# Designing a minibinder for a putative xanthine dehydrogenase subunit

The target is the bacterial putative xanthine dehydrogenase subunit A.

Target sequence: MQAEIYREIARALERGEPLALATVARTRGSTPRKTGAKMVVRADGSFFGTIGGGCGEAEVWQAAMDVLQDGKPRIVTVDLTEPTSGEDKICGGVMDVFVERIG

Starting binder sequence: SARRPQREIERLAEEVRRWVAGQGFSRDTEEIIDVLLYVFENLTLRKALINKRLAMADIRRRLSEAGRDEAYRELERYIERLVELARRQHRALQ

Computed backbone of the complex, before any changes:
Amino acid sequence: MQAEIYREIARALERGEPLALATVARTRGSTPRKTGAKMVVRADGSFFGTIGGGCGEAEVWQAAMDVLQDGKPRIVTVDLTEPTSGEDKICGGVMDVFVERIG
Amino acid sequence: SARRPQREIERLAEEVRRWVAGQGFSRDTEEIIDVLLYVFENLTLRKALINKRLAMADIRRRLSEAGRDEAYRELERYIERLVELARRQHRALQ
């Protein structure tokens, strides 16, 4: 599974297509994924991989689109400890996600 | 011509694949290395170096967690040889 991220990066580089790569840099508490989890976001907004099993990925996705636009890396702190609607109750913890442009 | 450096890259990549097959690495680690070898075989120097930075950081973490720091250092020496060949190829294409 993790190797597929590197295959996707290689394919994008081969095609001259930019990507944003999101990596979980650190976690606190019980997050859905561990440090090192990756998600790639393409210029068309499609993505591959996961950093939270659905939790917090929209916020990271938006940062990735911003990174694709301006090339500036970002750190996104995703706090999954706040129980709102309760639809994602299997999510928890806090993670710092590093987002960078590749290509 | 860029043909000689390309053949050397392919031969070294094959040598690395054989070495990897003997190491007992996890399947994920082997596949990450295989992709890295692919980029040296098929992509330009700049693109290969991008993939190398990302892949080697992940491989280092995985091998350290497995108690295999020496194997990481051996891999690193192989990859640096690939980098040097890729630099020769890059110069030949200028």

All structures and binding outcomes here are computed predictions, not measurements.

## Binder helix 3

Trial 1. What does Ile50Gln/Ser64Arg/Arg88Ala do to the starting binder? Its Ile50, in helix 3, rests against target Leu13, while Ser64 and Arg88 make no lasting target contact.

Result: Predicted affinity falls, so the start remains the working design. Gln50 only grazes target Leu13, Arg101, Ile102 and Gly103. Lost nonpolar packing may be responsible, though no edit is isolated.

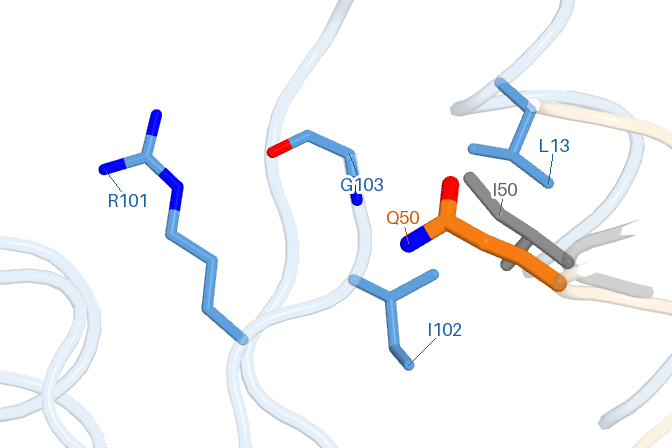
Ile50Gln with the old side chain in gray, the new one in orange, and target Leu13, Arg101, Ile102 and Gly103 in blue. In every panel, a dashed line is a polar contact in that particular model; only those that persist from model to model count as bonds in the text.

Trial 2. How does Arg53Asn/Ala55Ile/Arg62Ser fare? Along binder helix 3, Arg53 forms a salt bridge with target Glu100, Ala55 touches target Tyr6, and Arg62 meets target Gln2.

Result: Predicted affinity is about the same, and the edits are not kept. Ile55 still touches target Tyr6, while Asn53 and Ser62 have no stable partners. Binder Ile32 gains target Gln2 and binder Val39 loses target Ala10, so gains and losses may cancel.

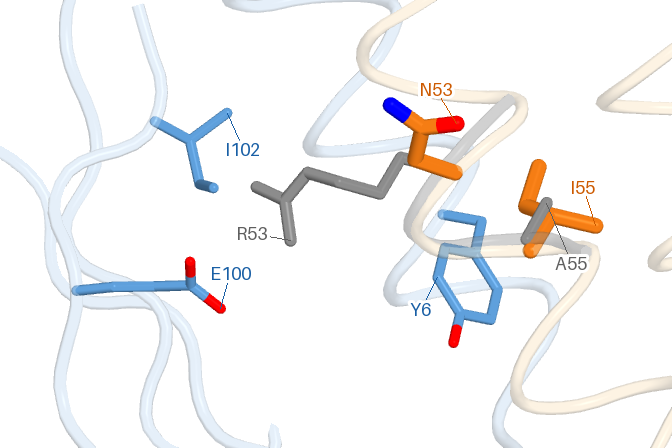
Ala55Ile and Arg53Asn with target Tyr6, Glu100 and Ile102.

## Binder helix 2 against the target helix

Trial 3. What follows from Tyr38Phe? Binder Tyr38 hydrogen-bonds to target Glu14.

Result: Predicted affinity falls sharply, and the binder cannot be placed reliably. Phenylalanine keeps the ring but lacks the hydroxyl, suggesting that donating a hydrogen bond to the glutamate matters.

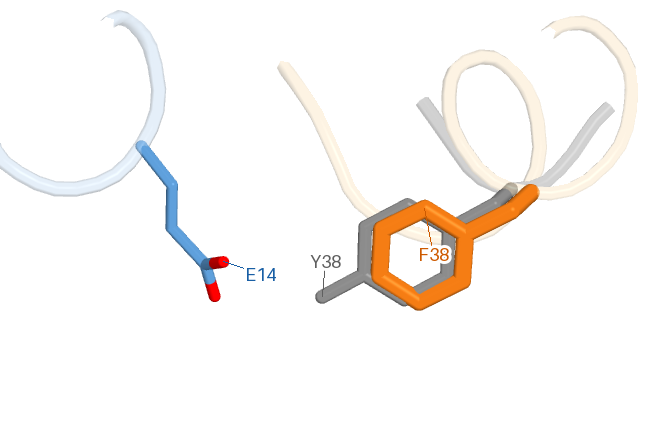
Tyr38Phe beside target Glu14.

Trial 4. What is the effect of Val35Ala? Binder Val35 lies against target Tyr6 and Arg7.

Result: The variant ranks far lower, with no dependable bound model. Removing two methyl groups probably leaves a gap between the helices.

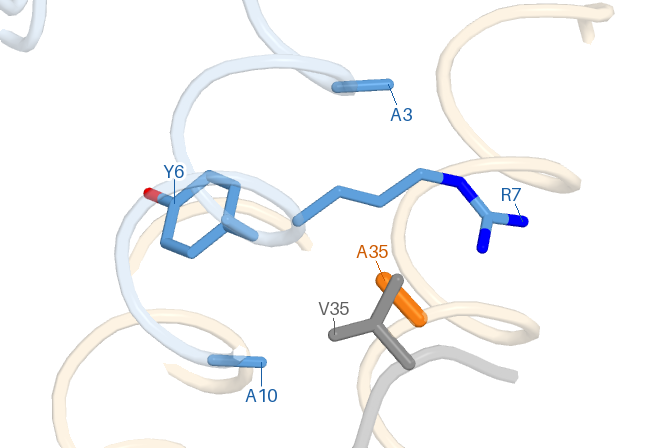
Val35Ala with target Ala3, Tyr6, Arg7 and Ala10.

Trial 5. What happens with Glu31Val/Ile32Tyr/Asn51Lys? Binder Glu31 forms a salt bridge with target Arg7, and binder Ile32 contacts target Ala3 and Tyr6. Asn51, in binder helix 3, brushes target Tyr6, Ile9 and Ala10.

Result: The predicted effect is strongly negative, and the binding geometry is uncertain. A lost charge pair, a bulky ring or a new charge beside nonpolar residues could each contribute.

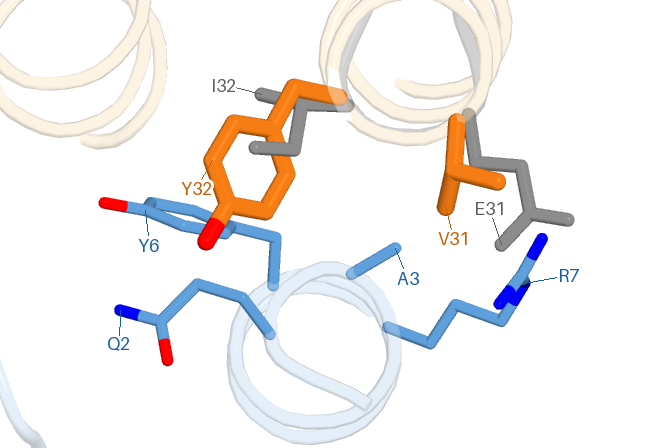
Ile32Tyr and Glu31Val overlaid on the working design's pose, with target Gln2, Ala3, Tyr6 and Arg7.

## Around target Tyr6 and the nearby strands

Trial 6. What does Arg53Gln do alone? Binder Arg53 pairs with Glu100 on a target strand.

Result: The edit is expected to reduce affinity greatly, and no convincing complex emerges. The lost salt bridge cannot be the whole explanation, because trial 2 tolerates that loss alongside other edits.

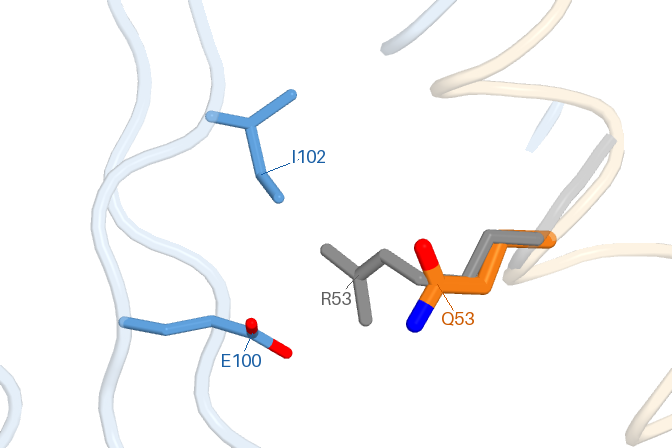
Arg53Gln with target Glu100 and Ile102.

Trial 7. How does Asp58Leu compare? Asp58, in binder helix 3, both leans on target Tyr6 and hydrogen-bonds to it.

Result: It ranks far lower and has no reliable placement. Leucine's side chain cannot accept a hydrogen bond, so the tyrosine's hydroxyl probably loses a useful partner.

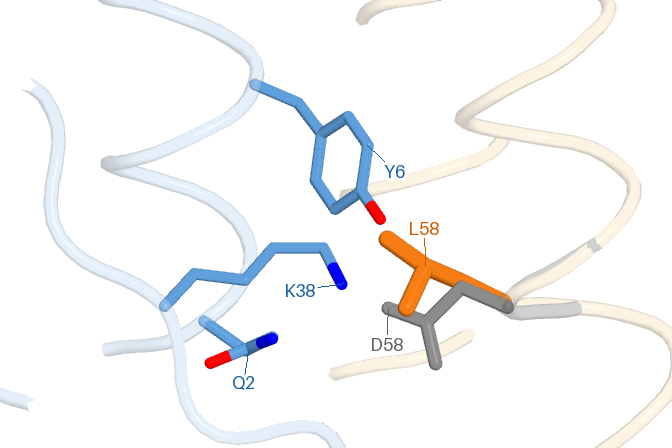
Asp58Leu overlaid on the working design's pose, with target Gln2, Tyr6 and Lys38.

Trial 8. What comes of Val35Ala/Lys52Ala/Ser64Arg? Of these binder residues, only Val35 consistently touches the target, at Tyr6 and Arg7.

Result: Predicted affinity falls steeply, leaving the bound arrangement unresolved. Val35Ala does the same alone, making it the likely cause.

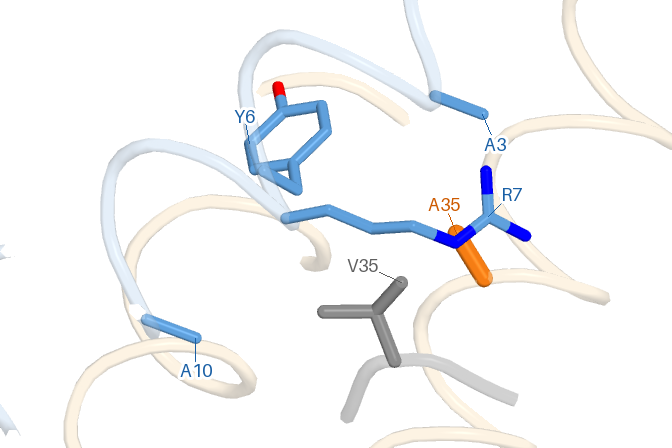
Val35Ala facing target Ala3, Tyr6, Arg7 and Ala10.

Trial 9. Where does Leu43Ser/Leu54Arg/Arg62His rank? Leu43, in a binder loop, touches target Glu14. Binder Leu54 contacts target Leu21 and hydrogen-bonds through its backbone to target Tyr6, while binder Arg62 meets target Gln2.

Result: It ranks far lower, without a trustworthy complex. Placing arginine's charge beside nonpolar target Leu21 may be costly, but the other edits could also matter.

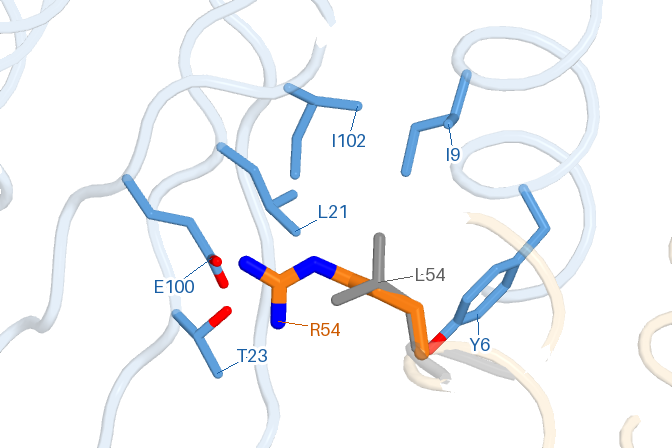
Leu54Arg overlaid on the working design's pose, with target Tyr6, Ile9, Leu21 and Ile102.

Trial 10. What does Lys47Leu/Leu54Met/Arg62Leu do? Lys47, in binder helix 3, lies against target Leu13 and hydrogen-bonds to its backbone. Binder Leu54 engages target Tyr6 and Leu21, and binder Arg62 touches target Gln2.

Result: The combination is expected to hurt badly, and its position on the target is unclear. Leucine cannot replace lysine's side-chain hydrogen bond, which is one possible cause among the three edits.

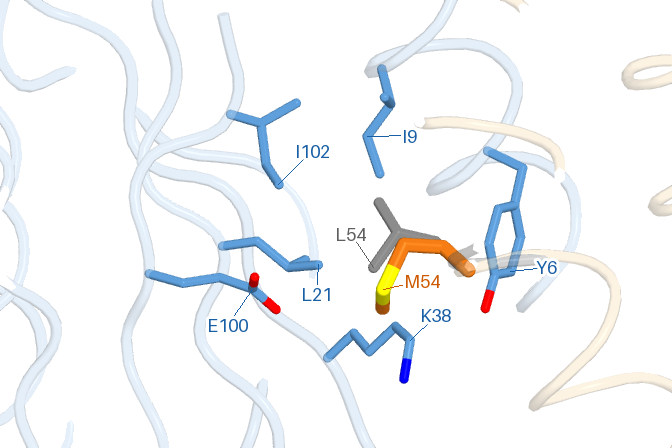
Leu54Met overlaid on the working design's pose, with target Tyr6, Ile9, Leu21 and Ile102.

Trial 11. How does Ile32Ala fare? Ile32, in binder helix 2, sits against target Ala3 and Tyr6.

Result: The predicted effect is large and negative, with no well-defined binding mode. Alanine is probably too short to fill this space.

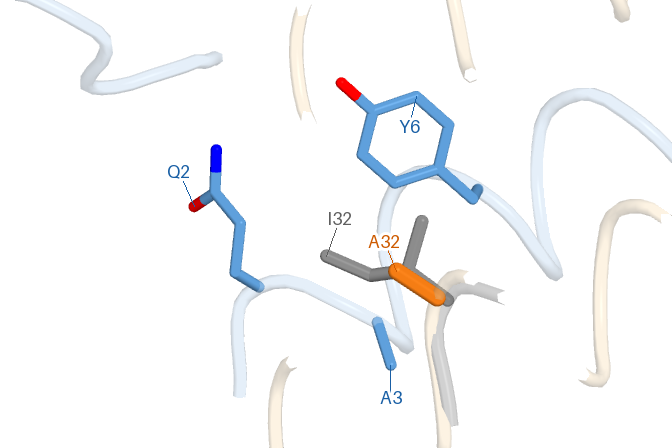
Ile32Ala overlaid on the working design's pose, with target Gln2, Ala3 and Tyr6.

## The target's N-terminus and helix face

Trial 12. What happens with Arg62Gln? In the working design, still the starting sequence, Arg62 rests on target Gln2.

Result: Predicted affinity rises sharply, and this becomes the working design. Gln62 itself hardly reaches target Gln2. However, binder Arg27 and Asp28 now contact target Met1, and Asp28 hydrogen-bonds to the backbone of target Gln2. A shorter, neutral side chain may let the target's N-terminus settle against binder helix 2.

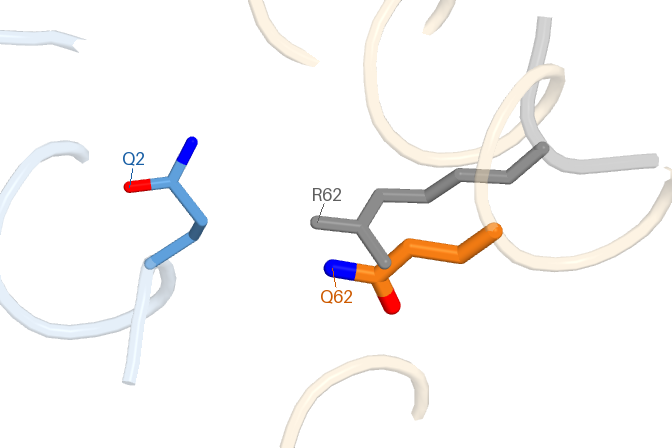
Arg62Gln beside target Gln2.

Trial 13. What follows from Ile50Gln/Asn51Met/Arg88Ala? Binder Ile50 now touches target Leu13 and Ile102, binder Asn51 skims target Tyr6, Ile9 and Ala10, and binder Arg88 has no lasting target partner.

Result: The set is expected to enhance affinity, and all three edits join the working design. Met51 fits against target Tyr6, Ile9 and Ala10, Gln50 retains target Ile102, and binder Leu43 gains target Leu13. Flexible, nonpolar methionine plausibly suits this hydrophobic patch. The other two edits appear in the lower-ranked trial 1, but other differences there prevent crediting Met51 alone.

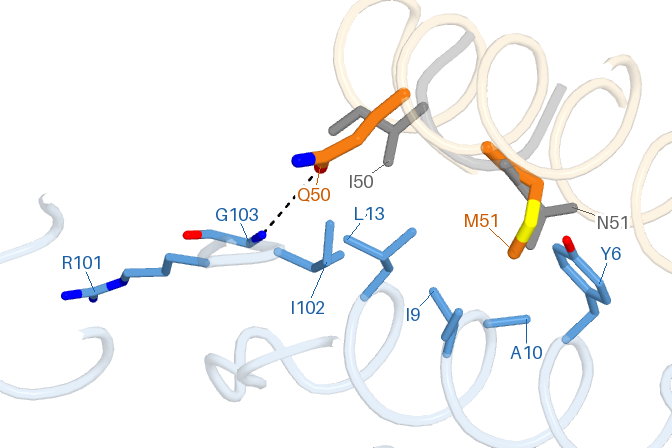
Asn51Met and Ile50Gln with target Tyr6, Ile9, Ala10, Leu13 and Ile102.

## Binder helix 2 and its neighbors

Trial 14. How does Arg27Trp/Glu31Lys/Leu43Ile compare? Binder Arg27 touches target Met1, binder Glu31 pairs with target Arg7, and binder Leu43 contacts target Leu13 and Glu14.

Result: It ranks lower and is set aside. Ile43 keeps the loop's contacts, but Trp27 and Lys31 only brush the target. Reversing the charge near target Arg7 may outweigh new contacts elsewhere, including a hydrogen bond from binder Gln50 to the backbone of target Arg101.

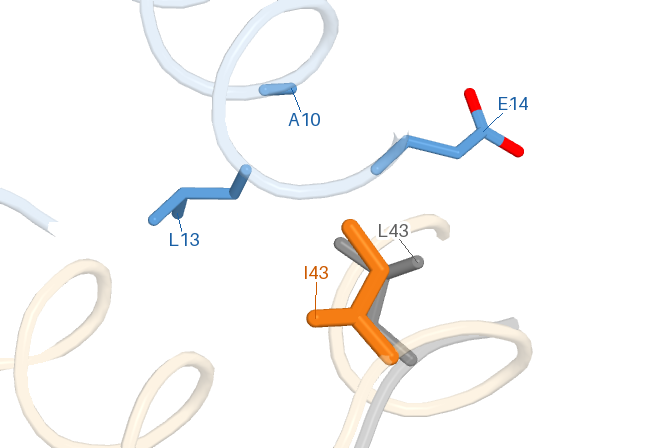
Leu43Ile with target Ala10, Leu13 and Glu14.

Trial 15. What is the effect of Ile32Tyr/Leu43Tyr/Gln50Ser? Binder Ile32 meets target Gln2, Ala3 and Tyr6, binder Leu43 meets target Leu13 and Glu14, and binder Gln50 meets target Ile102.

Result: Predicted affinity falls greatly, with no reliable bound structure. Ile32Tyr also appears in trial 5, hinting that its ring crowds the interface, though it is never tested alone.

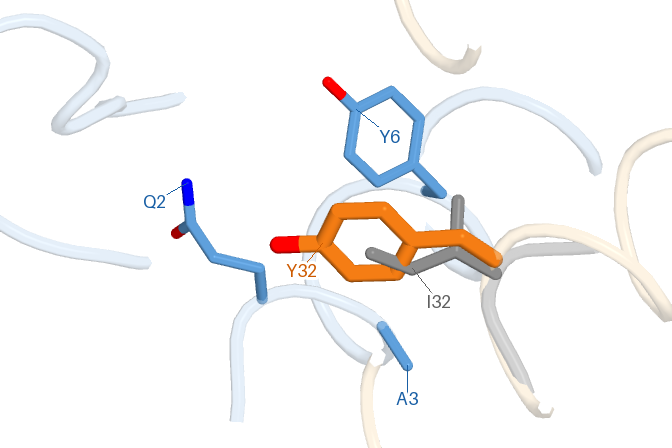
Ile32Tyr overlaid on the working design's pose, with target Gln2, Ala3 and Tyr6.

Trial 16. What does Arg27Tyr/Glu31Val/Leu54Met do? Binder Arg27 contacts target Met1, binder Glu31 pairs with target Arg7, and binder Leu54 engages target Tyr6 and Leu21.

Result: The predicted effect is negative, so the working design stands. Tyr27 hydrogen-bonds to target Arg7, Val31 touches target Ala3 and Arg7, and Met54 adds packing with target Tyr6, Ile9 and Ile102. These gains may not offset the lost salt bridge and the contacts that binder Asp28 and Ile32 lose near the target's N-terminus.

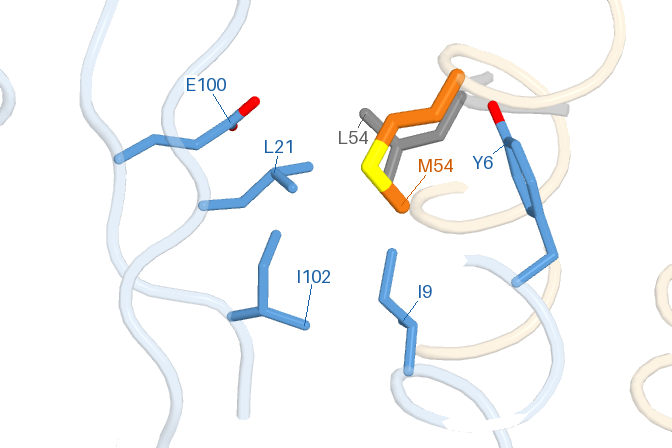
Leu54Met with target Tyr6, Ile9, Leu21, Glu100 and Ile102.

## What this target wants from a binder

The best design comes from trial 13, carries Ile50Gln/Asn51Met/Arg62Gln/Arg88Ala, and ranks far higher than the start, with a confidently predicted interface.

Final binder sequence: SARRPQREIERLAEEVRRWVAGQGFSRDTEEIIDVLLYVFENLTLRKALQMKRLAMADIRRQLSEAGRDEAYRELERYIERLVELARAQHRALQ

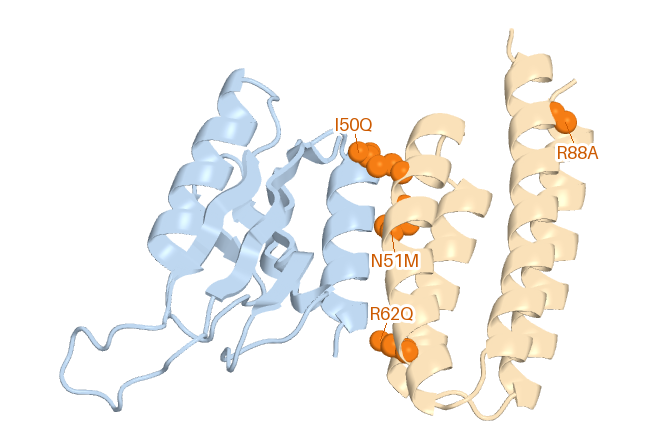
The whole final complex, with the target in pale blue, the binder in pale orange, and side chains that differ from the start as orange spheres.

The predictions favor nonpolar packing around target Tyr6, supplied by binder Ile32, Val35 and probably Met51, with binder Leu43 and Leu54 covering target Leu13 and Leu21. They also favor specific polar partners: binder Tyr38 for target Glu14, and binder Asp58 for target Tyr6. At binder position 53, facing target Glu100, arginine is preferred to glutamine. At position 62 the preference reverses, possibly because glutamine lets binder Arg27 and Asp28 engage the target's N-terminus. Keeping binder Glu31 opposite target Arg7, and binder Lys47 on the backbone of target Leu13, has support only from combined edits.

In the binder, the predictions argue against shrinking position 32 or 35 to alanine and against removing the hydrogen-bonding groups at 38 or 58. More tentatively, they disfavor a bulky ring at 32 and positive charge at 31, 51 or 54.